Interviewer: A tryptophan stands out on one strand of this site, on a GFA family protein from Mesorhizobium. The binder is a nanobody, and both chains are numbered sequentially.

Target: MAHDPIDTLGKATRHNMLVKAECSCGNVRYCRSADLMMVYGGGADPLKLKFDCSRCKPQITITLLEVHPEHLPKRLMIHKPMKIDGKIHWTTERFRG

Starting nanobody: QVQLQESGGGTVQPGGSLKLSCSAAPERADSLENMGWFRQAPGQEREFVAGIELSFGSPYYADSVKGRFTISRDNAMNAVYLQMNSVKAEDTAVYYCAASEKKTGLDYAEDVDYWGQGTQVTVSS

The two are predicted to dock like this:
């Protein structure tokens, strides 16, 4: 029942979506929309989020994905942001479903 | 081909702190994507403790150490550190530095490409 475009983290979270951020250097980050929402707010546009890459001057492609195990990489790591003293810090964890 | 050197092991009281260090040999360290630690107590299988993605600097932890241990890195020295706080008797083990060229992480031992020789940590009351 997605009549509207999914243009906010709140909408992406209601649909249990992942945010995939792919840097031009080939580094990829998968995030749960709910985790991003806790840091950036439910009104934020997931396609406009900024992701840094330590290995390149990033050109980032952002894609929203539904959670379908057969369509996701095996041994997927989920990146989770946390704001500490106004700065975004990242941890990762094994995706378990 | 990548040599890992651990240091910092020793004896610590329960509730105390200890910091482990691991460095990768220079030049060949550029191929590494993940570094971290596993540990092995006598009669147990080697178990994952903590890892860090080198391209993102993002740490990940086993549930048993989350909130007590912190992994960090020094980009300039190709080194990672494990700060062990609030240590418990069950943390007693040989700690092995681990490294992987795989982007999928190293929280499974089968994904580890290079192992250190191990350093003993003993938590004694």
């Amino acid at each position: 029942m997605a009549h509207d475009p999914i243009d906010t983290l709140g909408k992406a979270t209601r649909h249990n979506m992942l945010v995939k951020a792919e840097c031009s250097c080939g580094n990829v980050r998968y995030c749960r929309s709910a985790d991003l929402m806790m840091v950036y707010g439910g009104g934020a546009d997931p396609l406009k989020l900024k992701f840094d890459c330590s290995r390149c001057k990033p050109q980032i492609t952002i894609t929203l994905l539904e959670v379908h195990p057969e369509h996701l990489p095996k041994r997927l790591m989920i990146h989770k942001p946390m704001k500490i003293d106004g700065k975004i810090h990242w941890t990762t964890e094994r995706f378990r479903g | 081909q990548v040599q890992l050197q651990e240091s910092g092991g020793g004896t610590v009281q329960p509730g105390g702190s200890l910091k482990l260090s691991c460095s990768a040999a220079p030049e060949r360290a550029d191929s590494l994507e993940n570094m971290g630690w596993f540990r092995q107590a006598p009669g147990q299988e080697r178990e994952f403790v903590a890892g860090i993605e080198l391209s993102f600097g993002s740490p990940y932890y086993a549930d048993s150490v989350k909130g007590r241990f912190t992994i960090s890195r020094d980009n300039a020295m190709n080194a990672v550190y494990l700060q062990m706080n609030s240590v418990k008797a069950e943390d007693t083990a040989v700690y092995y530095c681990a490294a992987s060229e795989k982007k999928t992480g190293l929280d499974y031992a089968e994904d580890v490409d290079y192992w250190g020789q191990g350093t003993q940590v003993t938590v004694s009351s």

How do they meet?

Designer: The binder's CDR2 lies against that tryptophan, W90, and nearby strands, while CDR1 reaches the target's R55 and CDR3 its R75 and R94. Every structure and outcome here is computed, not measured.

Interviewer: What is the expected effect of E53→S, in CDR2?

Designer: It is expected to diminish binding. The glutamate hydrogen-bonds to the target's H79 and rests against H79 and T92. Serine may be too short to fill that space, and the variant has no reliable placement.

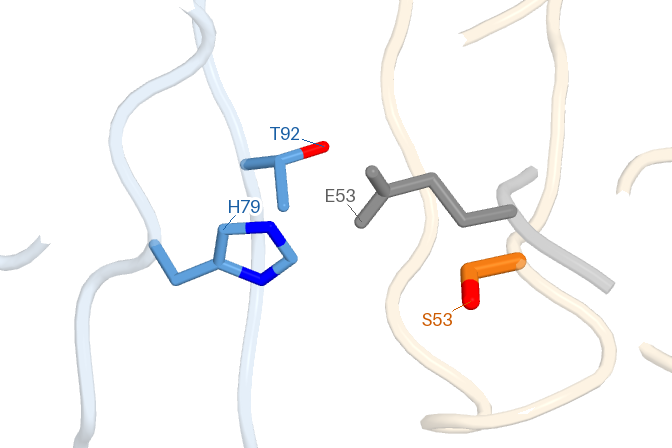
E53→S beside the target's H79 and T92, with the old side chain gray, the new one orange and target residues blue. The close-ups each come from a single predicted structure, whose polar contacts are dashed; a bond that most other predictions lack is treated as absent in the text.

Interviewer: Is F56→L, also in CDR2, predicted to bind worse than the baseline?

Designer: No, they're comparable. Phenylalanine covers the target's N27, V28, R29 and H79, while leucine keeps only R29. A smaller nonpolar group apparently suffices here, but the baseline keeps phenylalanine.

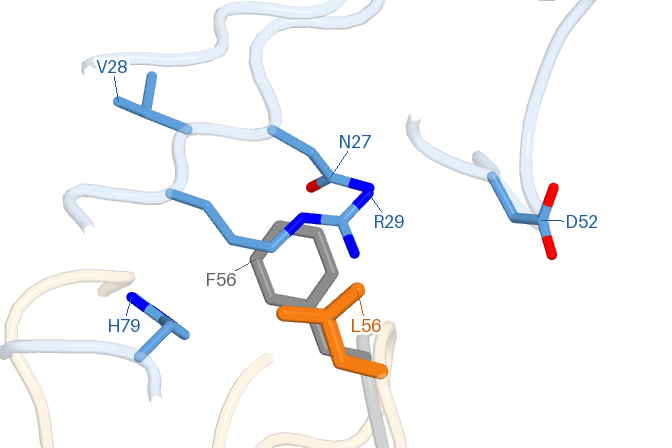
F56→L near the target's N27, V28, R29 and H79.

Interviewer: Which way, if any, would P59→T move predicted binding?

Designer: Upward, so it carries forward. This CDR2 proline touches the target's T91 and pairs backbones with T92. Threonine keeps that pairing and adds hydrogen bonds to the backbone of the target's W90, plausibly helped by the amide hydrogen that proline lacks.

Elsewhere, the binder's D30, L54 and S55 gain contacts, while its E33 loses a salt bridge to the target's R55 and its E53 loses hold of H79.

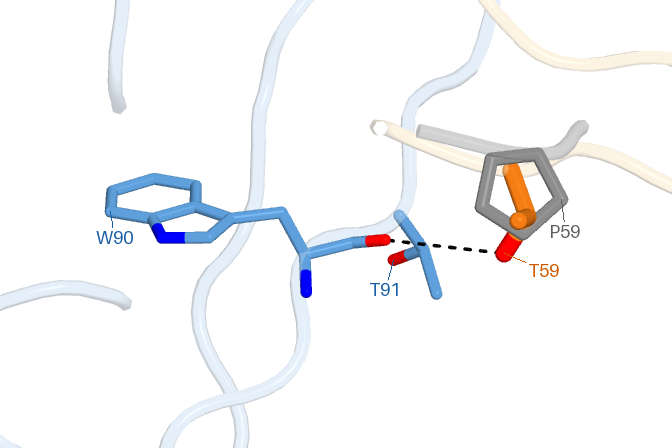
P59→T beside the target's W90 and T91.

Interviewer: Is G105→R, in CDR3, a predicted improvement or regression?

Designer: A large regression, with no dependable pose. Glycine only grazes the target's R94. Arginine may crowd that spot, repel R94 or restrict the loop's shape.

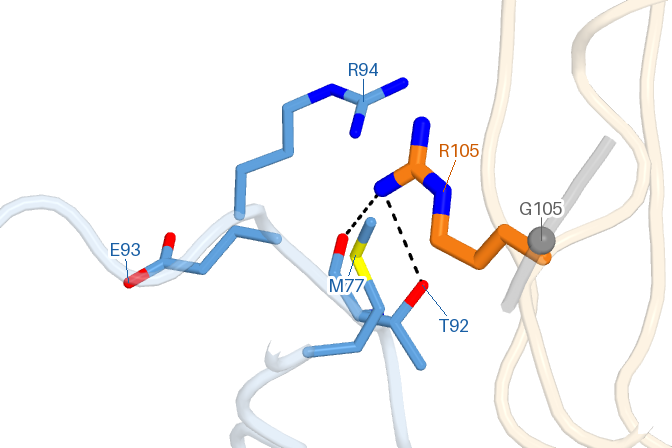
G105→R near the target's M77, T92 and R94.

Interviewer: What should F56→N do to binding?

Designer: It is expected to weaken it sharply. The ring now lies on the target's N27, V28, R29 and C53. Small, polar asparagine probably cannot replace that nonpolar cover, and no convincing complex emerges.

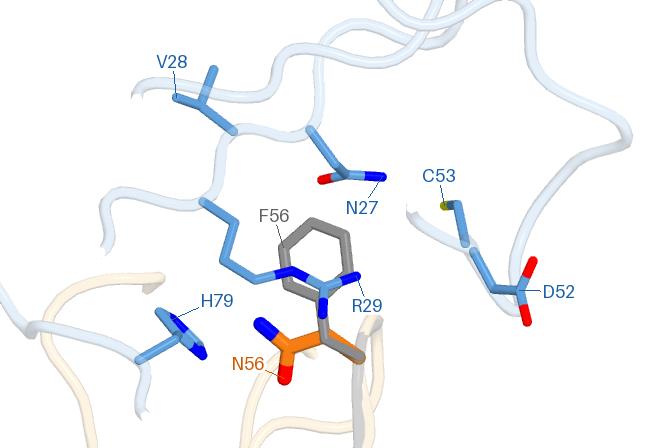
F56→N, laid onto the baseline's pose, near the target's N27, V28, R29 and C53.

Interviewer: The next step combines L54→I and S58→I in CDR2 with D111→M in CDR3. Is predicted binding worse?

Designer: Yes, far worse, with no settled pose. In the baseline, L54 makes a backbone hydrogen bond to the target's S54, and D111 forms a salt bridge with its R75. The binder's S58 hydrogen-bonds to H79 and nestles against W90, T91 and T92. The changes remove a charge and a hydroxyl, but their effects cannot be separated.

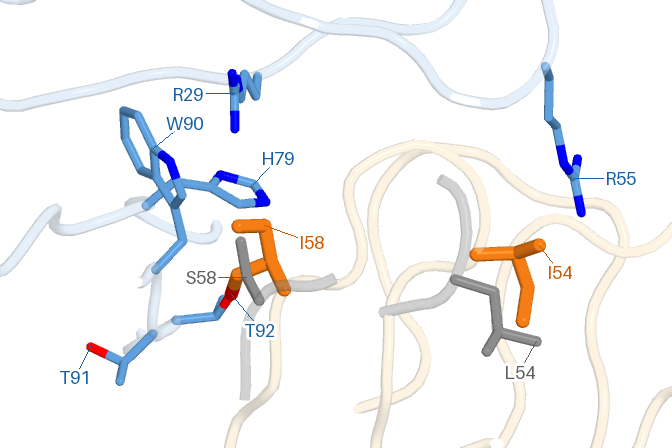
S58→I and L54→I near the target's R55, H79, W90 and T92.

Interviewer: Where does F56→K take predicted binding?

Designer: Steeply downward, and the binder's position becomes uncertain. Lysine trades the ring for a positive charge beside the target's R29, which probably suits that patch poorly.

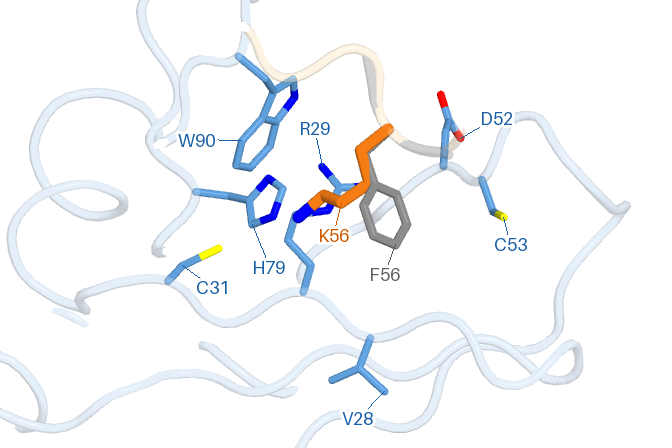
F56→K, laid onto the baseline's pose, near the target's V28, R29 and D52.

Interviewer: Is D111→K modelled as a gain or a loss?

Designer: A heavy loss, without a trustworthy pose. Aspartate pairs with the target's R75, so reversing the charge likely turns attraction into repulsion.

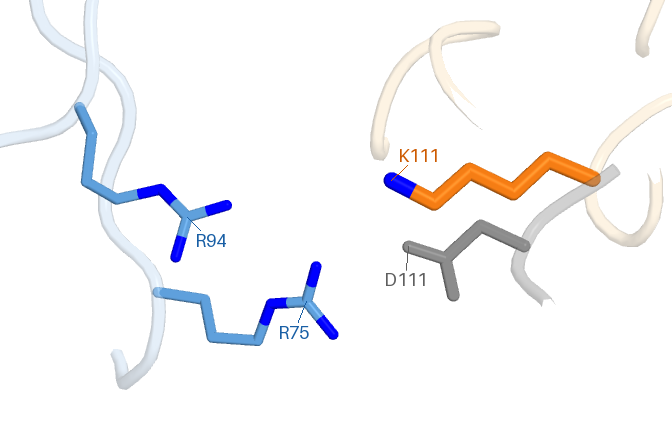
D111→K near the target's R75 and R94.

Interviewer: What is expected from L54→F, Y60→F and D111→N together?

Designer: Much weaker binding, and no clear placement. The binder's Y60, in CDR2, rests on the target's M77 and T92. It loses its hydroxyl, position 54 grows, and position 111 loses the charge that pairs with R75. Any of these could contribute.

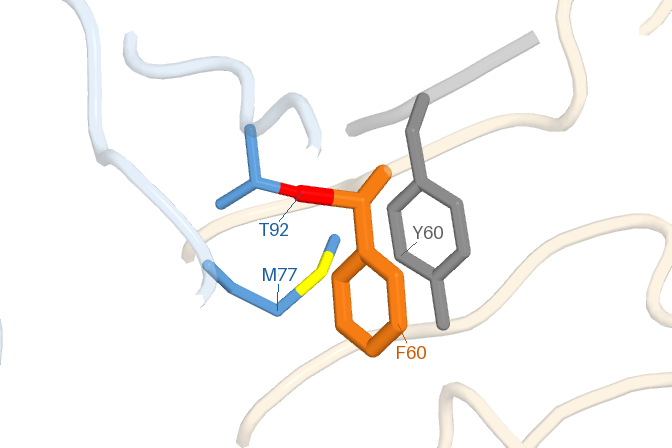
Y60→F beside the target's M77 and T92.

Interviewer: Do L32→D in CDR1, F56→D and Y60→S together bind worse in the prediction?

Designer: Yes, far worse, leaving the pose unresolved. L32 holds the target's R55 by a backbone hydrogen bond, while both rings provide packing. Losing so much nonpolar surface is a plausible cause, though no change is isolated.

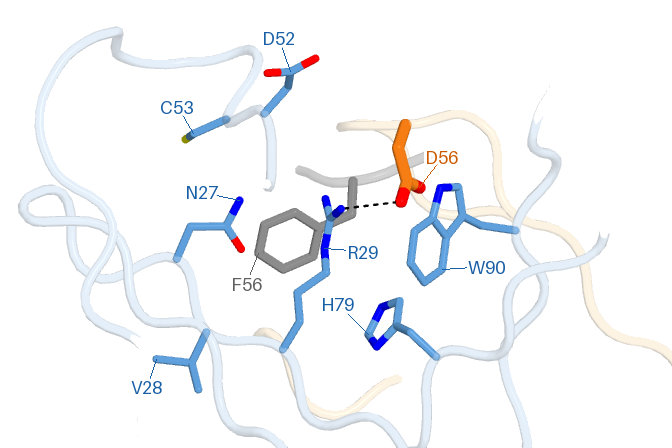
F56→D near the target's N27, V28, R29 and C53.

Interviewer: In what direction would G105→S move computed binding?

Designer: Far downward, with no reliable pose. Glycine's faint contact with the target's R94 doesn't explain that. Since both serine and arginine fare badly, I infer that the loop needs glycine's flexibility or tiny size.

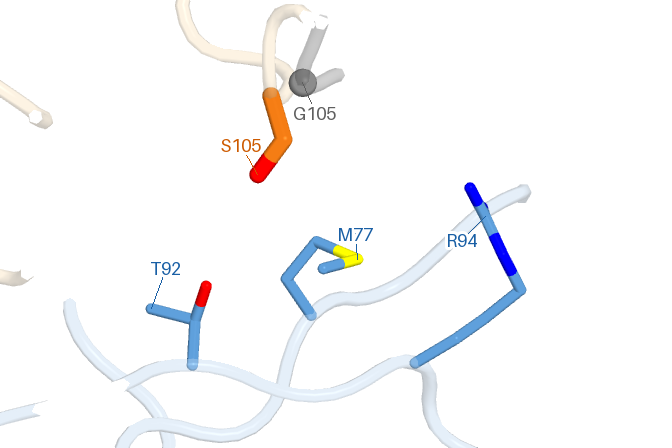
G105→S near the target's M77, T92 and R94.

Interviewer: Is L54→R a predicted advance or setback?

Designer: A major setback, and the complex is poorly defined. Leucine's backbone bond to the target's S54 needs no particular side chain, but arginine may bring an unwelcome charge near the target's R55.

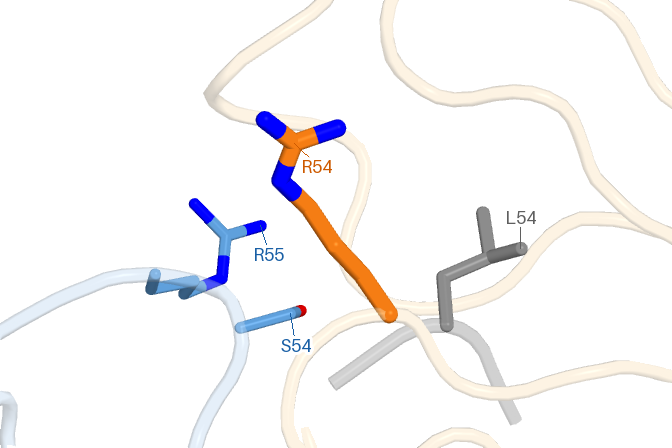
L54→R beside the target's S54 and R55.

Interviewer: What effect is expected of F56→Y?

Designer: A large drop in binding. Yet tyrosine keeps the packing on the target's N27, V28, R29 and C53, and adds hydrogen bonds to the N27 and V28 backbone. The contacts don't explain this. Burying a hydroxyl may be costly, which would fit the poor showing of the other polar replacements.

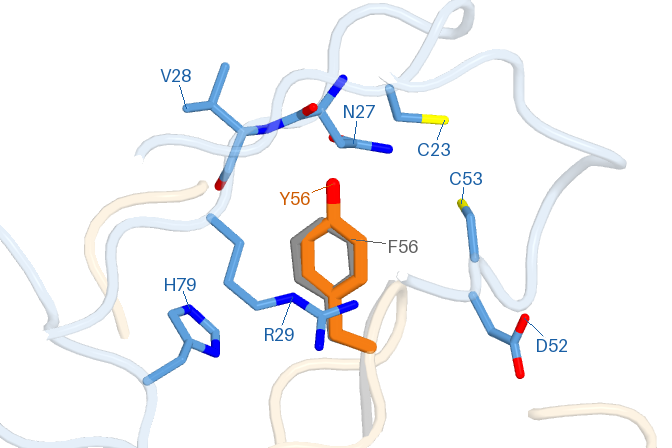
F56→Y among the target's N27, V28, R29 and C53.

Interviewer: Is S55→A, in CDR2, predicted to be worse than the baseline?

Designer: No, it's better, and it becomes the baseline. Serine hydrogen-bonds to the target's N27 and R55. Alanine packs against both instead and keeps the backbone bonds to the target's S54, so a snug methyl may suit this spot better than a hydroxyl.

The binder's E33, E53 and T104 also regain contacts with R55, H79 and R75 respectively, while its D30 loses a bond to R55 and its Y108 leaves R75.

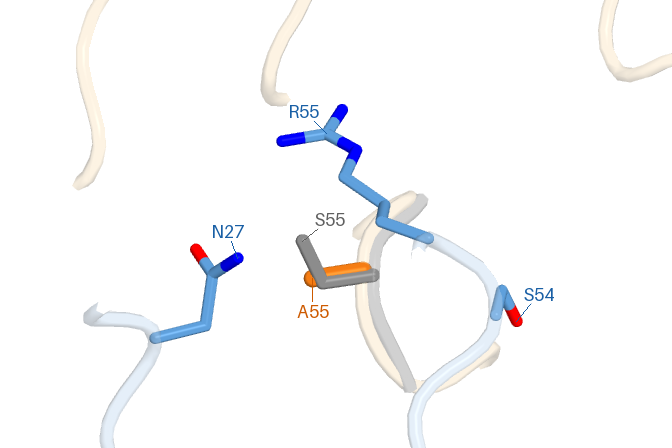
S55→A beside the target's N27, S54 and R55.

Interviewer: Which way do E33→N and N34→H in CDR1, with T104→Y in CDR3, shift predicted binding?

Designer: Upward, and all three carry forward. The binder's N33 gives up the salt bridge to the target's R55 and only brushes N27 and R55. Its H34 just reaches M77, where asparagine has no steady contact, and its K103 loses a hydrogen bond to N27.

Like threonine, Y104 lies against the target's R75 and makes a backbone bond to R94. A ring can stack well on arginine, but the contacts show no clear gain, and no single change earns the credit.

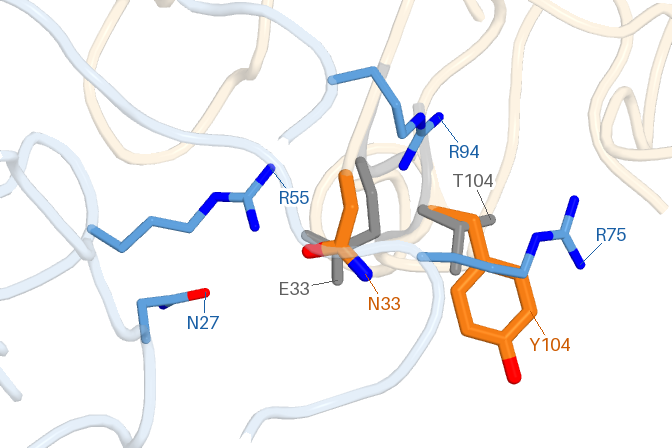
T104→Y and E33→N near the target's N27, R55, R75 and R94.

Interviewer: Are L32→W, N33→L and S58→V together a predicted improvement or regression?

Designer: A severe regression, with no credible placement. Tryptophan adds bulk where L32's backbone meets the target's R55, leucine replaces a lightly touching asparagine, and valine removes the hydroxyl facing H79. The cause could lie with any of them.

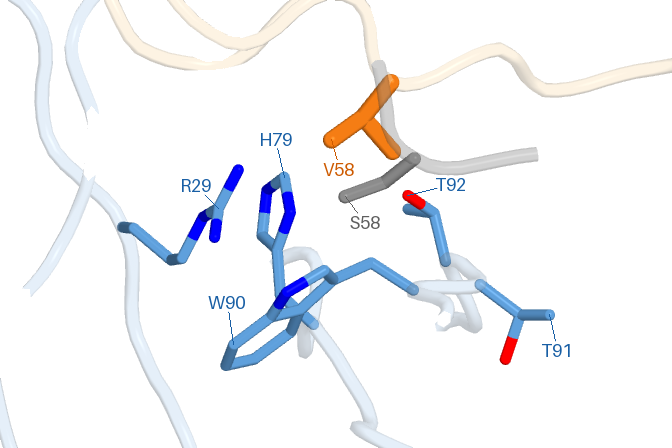
S58→V near the target's H79, W90, T91 and T92.

Interviewer: What is expected of D30→S, in CDR1?

Designer: Essentially no effect on binding, so the baseline stays. Both residues only skim the target's R55, which suggests this charge contributes little.

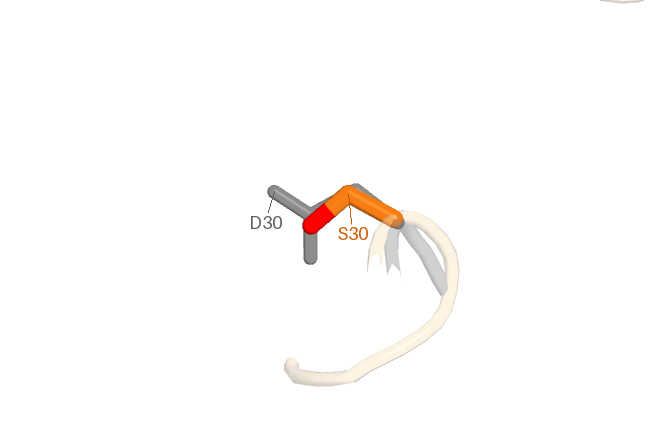
D30→S, with no target residue close enough to be drawn.

Interviewer: Is S58→R predicted to bind worse?

Designer: Yes, far worse, and no firm pose emerges. Serine fits among the target's H79, W90, T91 and T92, bonding to H79. Arginine probably overfills that space, consistent with the combinations that put isoleucine or valine there.

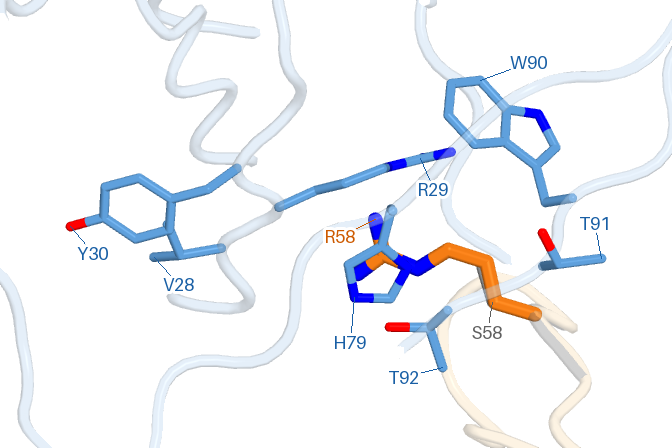
S58→R, laid onto the baseline's pose, near the target's H79, W90, T91 and T92.

Interviewer: Which design comes out best overall?

Designer: The one carrying E33→N, N34→H, S55→A, P59→T and T104→Y. It is predicted to bind far better than the start, with a confidently modelled interface.

Final nanobody: QVQLQESGGGTVQPGGSLKLSCSAAPERADSLNHMGWFRQAPGQEREFVAGIELAFGSTYYADSVKGRFTISRDNAMNAVYLQMNSVKAEDTAVYYCAASEKKYGLDYAEDVDYWGQGTQVTVSS

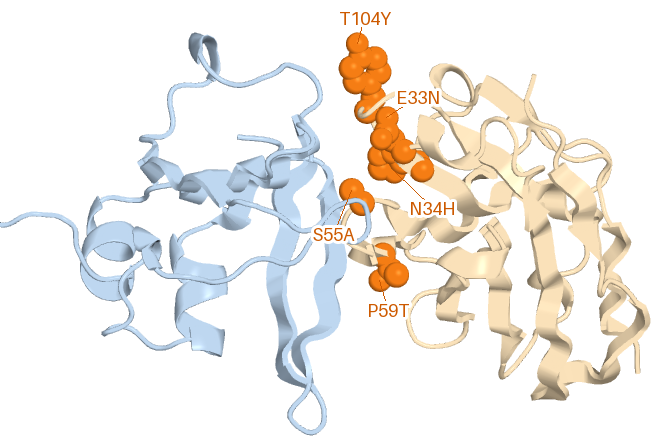
The whole final complex, with the target pale blue, the binder pale orange and side chains that differ from the start as orange spheres.

Interviewer: So what does this target want from a binder?

Designer: The predictions favor an interface centered on CDR2. That means threonine at binder position 59, pairing backbones with the target's W90 and T92, a small serine at 58 bonding to H79, and alanine at 55 against N27. Position 56 wants a nonpolar group over the target's N27, V28 and R29, with phenylalanine retained and leucine comparable in the starting design. The binder's E53 and Y60 add packing, while its L54 backbone and framework R73 hold the target's S54.

In CDR3, the predictions favor aspartate at 111 facing the target's R75 and glycine at 105. The best design also pairs its D107 with R94 and lays Y104 on R75, though neither is tested alone.

They disfavor positive charges near the target's arginines, polar or charged groups at binder position 56, bulk at 58 and shortening E53 to serine. Extra hydrogen bonds alone do not guarantee better predicted binding.